Target, bacterial methylmalonyl-CoA epimerase: MLNGLDHIGIAVADLEQAVPLWLKITGGKLVHREIVASQKVEVAVIEIGSLHVELLRGVSDDSPIAKFIAARGAGIHHIALRSTAAQEELDRLKQTGVRLIDETVRTGAEDSRVGFIHPKSVEGVLLEVVEPGHK

Starting nanobody (residues numbered sequentially): QVQLQESGGGSVQAGGSLRLSCVASGSVSDDYWLDWYRQAPGKQRELVAGIFKRGRKTYGDFVKGRFTISRDNAKNTVYLQMDSLKPEDTAVYYCAALDIYIHLLDYRYWGHGTQVTVSS

Folding the sequences together gives this model.
Amino acid sequence: MLNGLDHIGIAVADLEQAVPLWLKITGGKLVHREIVASQKVEVAVIEIGSLHVELLRGVSDDSPIAKFIAARGAGIHHIALRSTAAQEELDRLKQTGVRLIDETVRTGAEDSRVGFIHPKSVEGVLLEVVEPGHK
Amino acid sequence: QVQLQESGGGSVQAGGSLRLSCVASGSVSDDYWLDWYRQAPGKQRELVAGIFKRGRKTYGDFVKGRFTISRDNAKNTVYLQMDSLKPEDTAVYYCAALDIYIHLLDYRYWGHGTQVTVSS
Repeated sequence: MLNGLDHIGIAVADLEQAVPLWLKITGGKLVHREIVASQKVEVAVIEIGSLHVELLRGVSDDSPIAKFIAARGAGIHHIALRSTAAQEELDRLKQTGVRLIDETVRTGAEDSRVGFIHPKSVEGVLLEVVEPGHK
Repeated sequence: QVQLQESGGGSVQAGGSLRLSCVASGSVSDDYWLDWYRQAPGKQRELVAGIFKRGRKTYGDFVKGRFTISRDNAKNTVYLQMDSLKPEDTAVYYCAALDIYIHLLDYRYWGHGTQVTVSS
């Protein structure tokens, strides 16, 4: 069962401009900033109450984020939805005929279990199913 | 599934030209970037050029106007015209496809590659 929003990923062209703007508009806090070299992405995490927004900048032209922006412009890249049973959710979604990127969960951050739904049949939105790991 | 087949590699003298082709098959669509990458011995794979639909192109910095990417959507084929070739362009050239909705590099489809050798 999908059980709420885990986070939203936002593709941006320039973090030096986007971070101050988001802080000004939302009153949130910058809680993390990191270059993830293996994925060629710079991320800035803004906490707004209980919501996490991940601002994502591609560090190179072959970054998936840079290619996303080149093709579609800056904006919402993905929405991550929380589940208590991610594999069961993917199995159910497969039966509905939606196109899955992942038919089997894979390990995400902090031992989470994650899988992606291809947005082709969902109006262009990339959806992630996240089952949080034990803490 | 997307399958990619490169052709057009070979040996050429410095200053020469080659034209690479990549035929895409399977579930490829307009929503894919089609790219050329290259990998020289002992080096990491690097982006040479990419094209999205008919008009959005990107080139690696080292290309400096010597290469031109193009796409024939009716044939699901992407081309790389390589002019003014240099010995440092010697590498295996790979075709790649990236669905624009996927944010992880692991979801990129790869061809088998074609060898380009440029003699001085």

All structures and changes in binding described here were predicted by computation, not measured.

## Mutant 1

The binder received aspartate in place of Ser29 (CDR1), and leucine and serine in place of His103 and Leu104 (CDR3). Ser29 had grazed target Lys120, His103 had packed against target His77 and Phe116, and Leu104 against target Gln39. Predicted affinity was essentially unchanged, and the starting design remained the template. Asp29 formed a salt bridge with target Lys120, Leu103 contacted target Ile65 and His77, and Ser104 hydrogen-bonded to target Gln39. Losing the hydrogen bond from binder Arg108 to the target Asp62 backbone may have offset these gains.

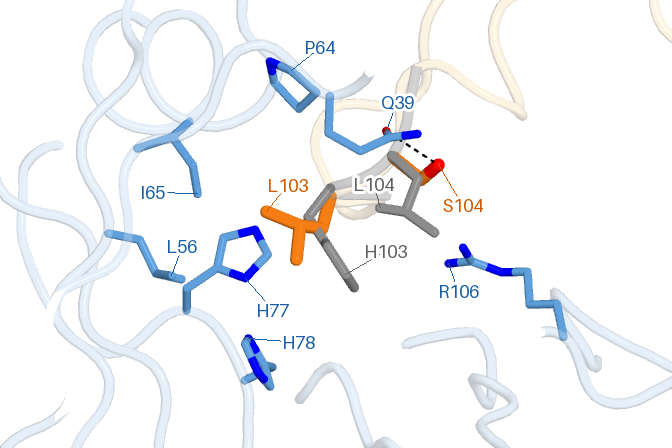
Leucine in place of His103 and serine in place of Leu104 near target Gln39, Ile65 and His77, with old side chains gray, new ones orange and target residues blue. These views use one predicted model apiece and draw its polar contacts as dashes; the text goes by what most predictions agree on, which may be fewer bonds.

## Mutant 2

Aspartate in place of Ser29 was paired with tryptophan in place of Tyr101, a CDR3 residue resting on target Arg72 and Pro119. Predicted affinity fell. No reliable complex emerged, leaving the cause unclear.

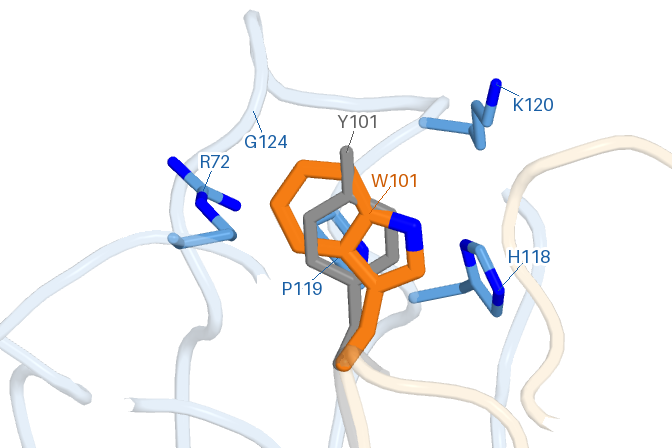
Tryptophan in place of Tyr101, near target Arg72 and Pro119.

## Mutant 3

Serines were introduced in place of Asp31 and Trp33 (CDR1), and valine in place of Ile100 (CDR3). Asp31 had paired with target Lys120, Trp33 had lain against target Lys67 and Ala70, and Ile100 against target Ala71 and Arg72. This mutant was expected to be a much weaker binder and could not be placed confidently. Removing a charge and shrinking two packing residues probably cost too much contact.

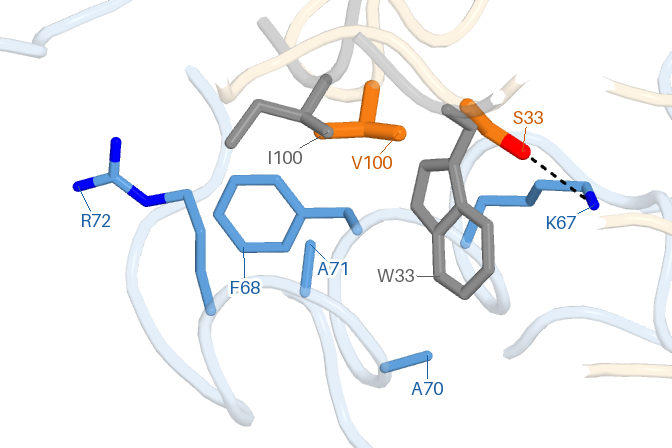
Valine in place of Ile100 and serine in place of Trp33, near target Lys67, Ala70 and Ala71.

## Mutant 4

Tryptophan in place of Tyr101 returned, with glutamate in place of Leu105, which had packed against target Lys40 and Pro64. Predicted affinity rose, and this mutant became the template. Trp101 spread across target His118, Pro119, Lys120 and Gly124, while Glu105 kept the packing and added a salt bridge to target Lys40. Both plausibly helped, although mutant 2 showed that tryptophan did not guarantee a gain.

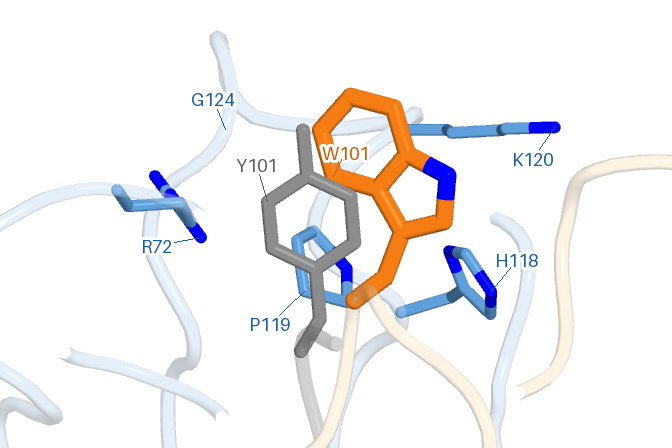
Tryptophan in place of Tyr101, near target His118, Pro119, Lys120 and Gly124.

## Mutant 5

This mutant carried leucines in place of Phe52 and His103, and threonines in place of Lys57 and Arg108. The CDR2 residues Phe52 and Lys57 had lacked steady contacts. His103 had touched target Pro64, Lys67, Phe68 and His77, and Arg108 had bonded to the target Asp62 backbone, close to two target lysines. The substitutions were expected to reduce affinity sharply. With no dependable pose, no single cause could be identified.

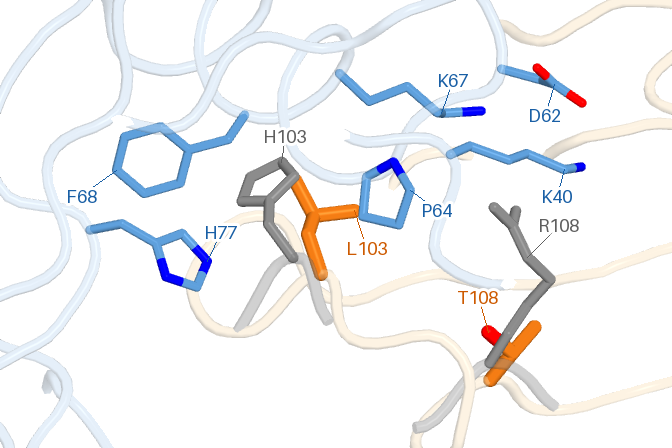
Leucine in place of His103 and threonine in place of Arg108, near target Asp62, Pro64 and Phe68.

## Mutant 6

Isoleucines were placed in CDR2 in place of Phe52 and Arg56, neither of which steadily touched the target in the template. Predicted affinity fell. Both only brushed the target helix around Ala71, while binder Trp101 lost target His118 and Lys120, perhaps a poor exchange.

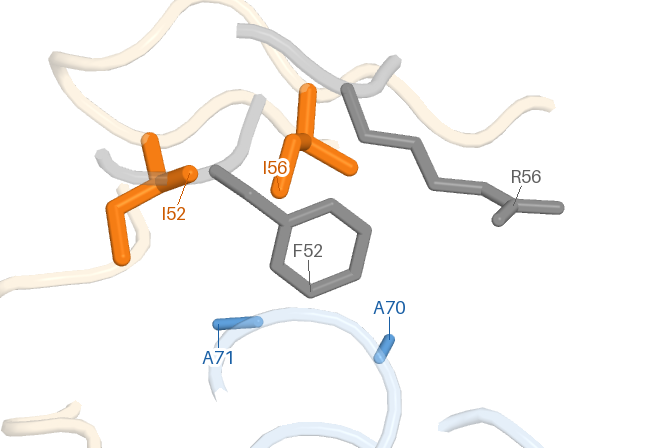
Isoleucines in place of Phe52 and Arg56 near target Ala70 and Ala71, with the old binder laid onto the new pose.

## Mutant 7

The binder received glutamate in place of Asp35 (CDR1), histidine in place of Glu105 and leucine in place of Asp106 (CDR3). The original acids had bonded to target Lys67, Lys40 and Gln39, respectively. A far weaker binder was predicted, without a credible pose. Disturbing three polar interactions at once was a likely reason.

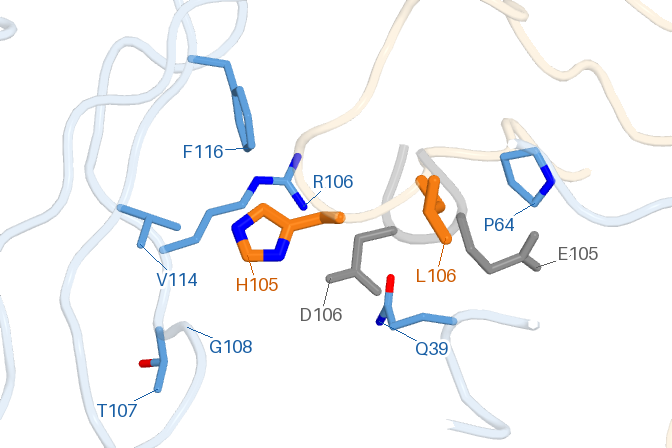
Histidine in place of Glu105 and leucine in place of Asp106 near target Gln39 and Pro64, with the mutant laid onto the template's pose.

## Mutant 8

Leucines in place of Asp35 and Asp106 accompanied glutamate in place of Asp31 and asparagine in place of Arg54 (CDR2). The aspartates had engaged target Lys67, Gln39 and Lys120, respectively, while Arg54 had no regular partner. Predicted affinity dropped steeply, and the pose was again uncertain. Leucine can form neither salt bridges nor side-chain hydrogen bonds, which may explain the loss.

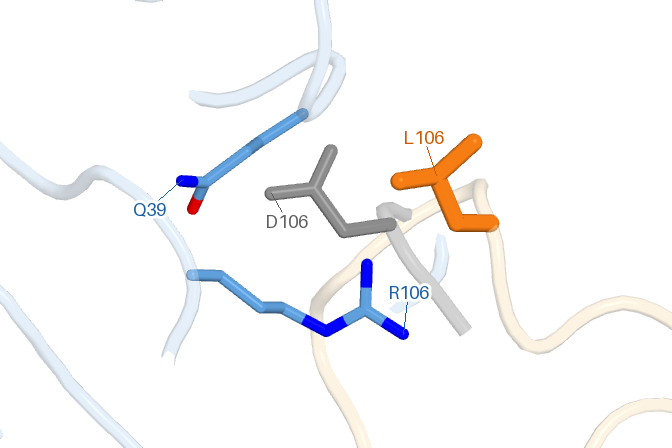
Leucine in place of Asp106, near target Gln39 and Arg106.

## Mutant 9

Aspartate in place of Ser29, now without a steady contact, was combined with leucine in place of His103, which lay against target Pro64, Lys67 and Phe68. Predicted affinity held about level, so the template was retained. Asp29 reached target Lys120, and Leu103 preserved most of the packing and a backbone hydrogen bond to target His77. The added salt bridge apparently counted for little, as is common at exposed surfaces.

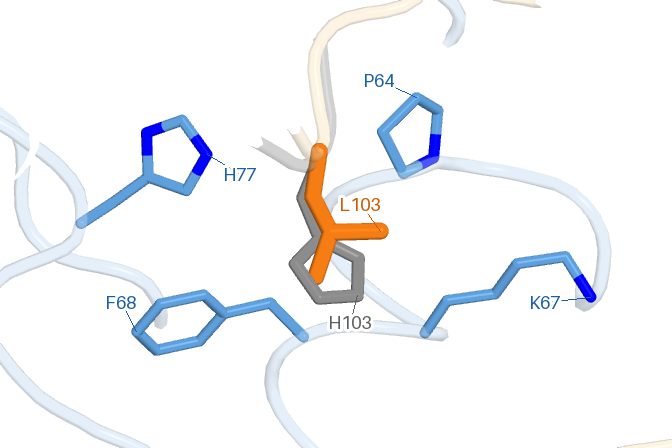
Leucine in place of His103, near target Pro64, Lys67, Phe68 and His77.

## Mutant 10

Isoleucines in place of the noncontacting Phe52 and Arg56 were joined by leucine in place of His103, beside target Pro64, Lys67 and Phe68. This mutant was expected to be a stronger binder and became the template. Leu103 kept those contacts, and the isoleucines grazed target Ala71. Binder Trp33 regained target Ala70, and binder Asp30 took over from Asp31 at target Lys120. Leu103 alone distinguished this mutant from mutant 6, yet mutant 9 had shown no gain with it, suggesting a context-dependent benefit.

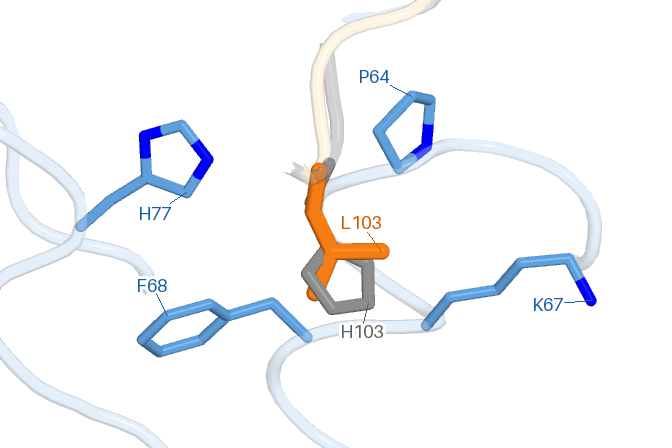
Leucine in place of His103, beside target Pro64, Lys67 and Phe68.

## Mutant 11

The substitutions were glutamate in place of Ser27, tyrosine in place of Asp35, leucine in place of Asp99 and proline in place of Leu104. Ser27 had no steady partner, Asp35 had paired with target Lys67, and Asp99 had brushed target His118. Leu104 had packed against target His77, Phe116 and Leu126. Predicted affinity fell markedly, and no convincing complex was found. The missing salt bridge, or proline's constraint on CDR3, could have been responsible.

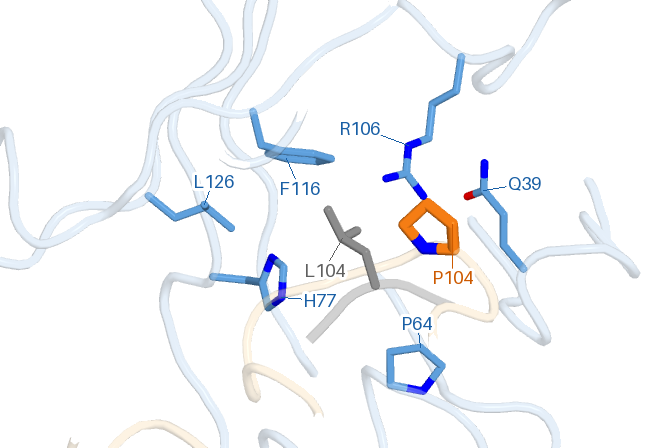
Proline in place of Leu104, near target His77, Phe116 and Leu126.

## Mutant 12

The binder received phenylalanine in place of Trp33, which had covered target Lys67, Ala70 and Ala71, and histidine in place of Leu98, a CDR3 residue touching target Pro64. The pair was expected to reduce affinity. Phe33 missed target Ala70, while His98 still met target Pro64. A smaller ring and a more polar side chain may have suited this helix less well.

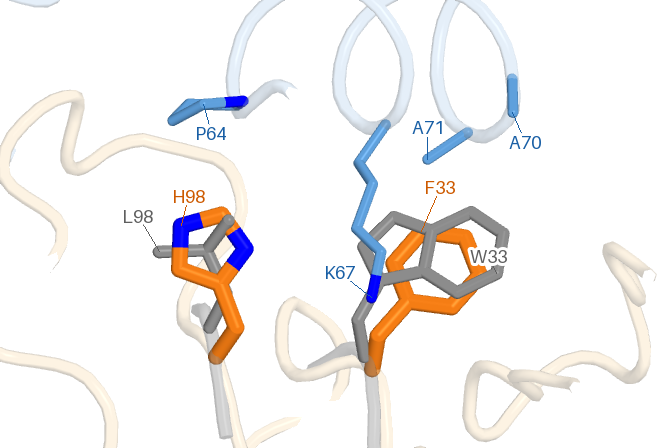
Phenylalanine in place of Trp33 and histidine in place of Leu98, near target Pro64, Lys67 and Ala70.

## Mutant 13

Aspartate in place of Ser29 and serine in place of Leu104 came with two CDR2 substitutions, glycine in place of Lys53 and isoleucine in place of Thr58. Ser29 and Thr58 had grazed target Lys120 and Lys67, respectively, Lys53 had no steady contact, and Leu104 had lain against target His77, Phe116 and Leu126. Predicted affinity rose, giving a new template. In a shifted pose, Asp29 paired with target Lys120, Ile58 packed against target Lys67, and Ser104 hydrogen-bonded to target Arg106. Binder Ile56 and Ile100 also settled on target Ala71 and Phe68, so fuller coverage of that helix may have contributed.

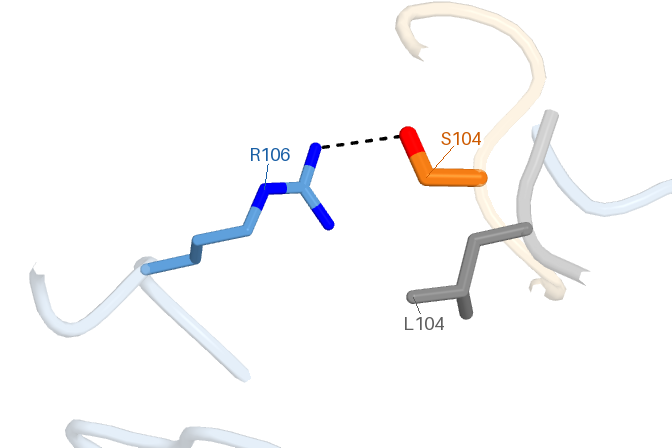
Serine in place of Leu104 near target Arg106, with the old binder laid onto the new pose.

## Mutant 14

Phenylalanines were introduced in place of Tyr59 and Ile102, and tyrosine in place of Leu103. Tyr59 (CDR2) had no steady contact, Ile102 had touched target Ile101, and Leu103 had packed against target Ile65, His77 and Phe116. The result was expected to be a much weaker binder. Phe102 kept its partner, but Tyr103 left target Ile65 and His77 and hydrogen-bonded to target Asp102 and Arg106. It may have been too bulky for the leucine's site.

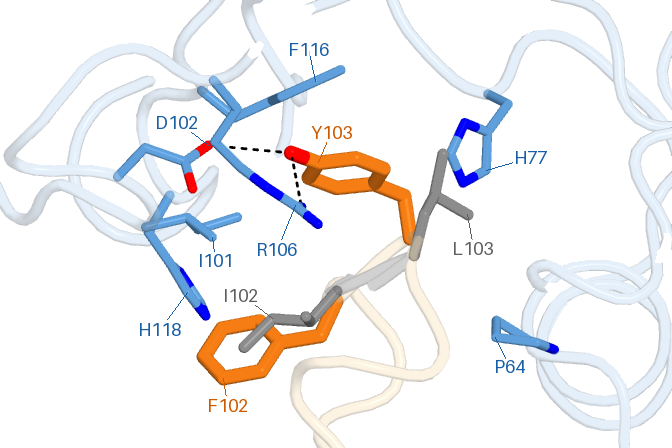
Tyrosine in place of Leu103 and phenylalanine in place of Ile102, near target Ile101, Asp102, Arg106 and Phe116.

## Mutant 15

This mutant had threonine in place of Trp33, lysine in place of the noncontacting Tyr59, glutamate in place of Ser104 and tryptophan in place of Asp106. Trp33 had covered target Lys67, Ala70 and Ala71, while Ser104 and Asp106 had both bonded to target Arg106. Predicted affinity fell substantially. Glu104 formed a salt bridge with that arginine and Trp106 packed against it, but Thr33 reached only target Lys67. The lost helix packing probably outweighed the new contacts.

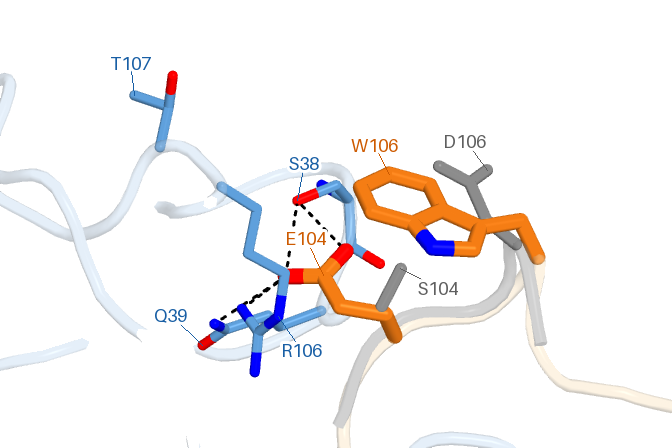
Glutamate in place of Ser104 and tryptophan in place of Asp106, near target Ser38, Gln39 and Arg106.

## Mutant 16

The binder received aspartate in place of Ser104, the hydrogen-bond partner of target Arg106, and leucine in place of Glu105, which by now only skimmed target Lys40, Pro64 and their neighbors. These substitutions were expected to enhance affinity and were carried forward. Asp104 took over the salt bridge to target Arg106 from binder Asp106, and Leu105 packed against target Lys40 and Pro64. With glutamate's earlier salt bridge already gone, a nonpolar side chain plausibly fitted better.

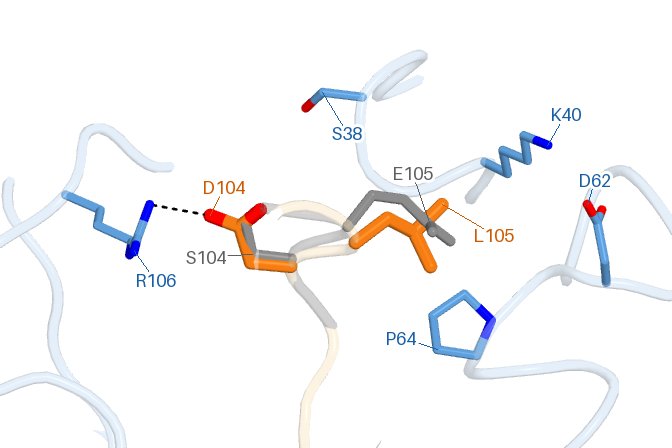
Aspartate in place of Ser104 and leucine in place of Glu105, near target Lys40, Pro64 and Arg106.

## Mutant 17

The substitutions were phenylalanine in place of Trp33, arginine in place of Ile56, alanine in place of Leu103 and glutamate in place of Leu105. On the target, Trp33 had touched Lys67 and Ala71, Ile56 had touched Ala71, Leu103 had met Ile65 and His77, and Leu105 had met Lys40 and Pro64. Predicted affinity declined sharply. The pose shifted, and although Glu105 paired with target Lys40, Arg56 barely reached the helix and Ala103 lost target Ile65. Reduced hydrophobic packing was a likely cause.

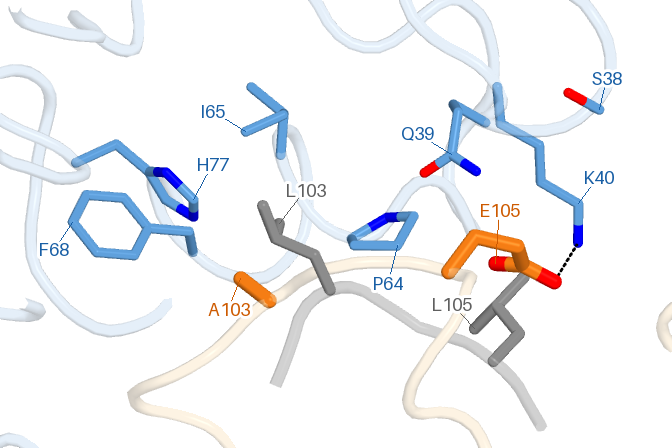
Alanine in place of Leu103 and glutamate in place of Leu105, near target Lys40, Pro64 and Ile65.

## Final design and target preferences

Mutant 16 was the best design, with a confidently modelled interface and much higher predicted affinity than the starting nanobody.

Final sequence: QVQLQESGGGSVQAGGSLRLSCVASGSVDDDYWLDWYRQAPGKQRELVAGIIGRGIKIYGDFVKGRFTISRDNAKNTVYLQMDSLKPEDTAVYYCAALDIWILDLDYRYWGHGTQVTVSS

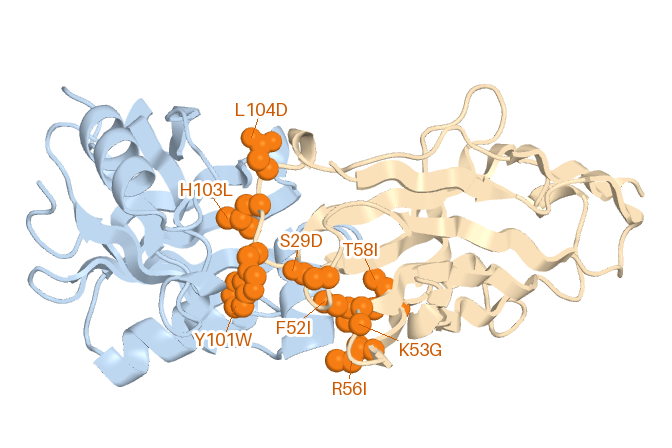
The final complex, with the target pale blue, the binder pale orange and side chains differing from the start as orange spheres.

The predictions favored nonpolar coverage of the target helix spanning Pro64 to Arg72, supplied by binder Trp33, Ile56, Ile58, Ile100, Leu103 and Leu105. They also favored a large aromatic at binder position 101, where tryptophan contacted target Phe68, Arg72, Pro119 and Leu126. Around this core, binder acids matched the target's basic residues: Asp29 and Asp31 with Lys120, Asp35 with Lys67, Asp99 with Arg99, and Asp104 with Arg106. Binder position 105 accepted glutamate or leucine, depending on context.

Because substitutions came in groups, individual effects remained uncertain. The predictions nevertheless argued against shrinking binder Trp33, replacing Asp35 or Asp106, putting tyrosine or alanine at position 103, and gaining salt bridges at the expense of packing.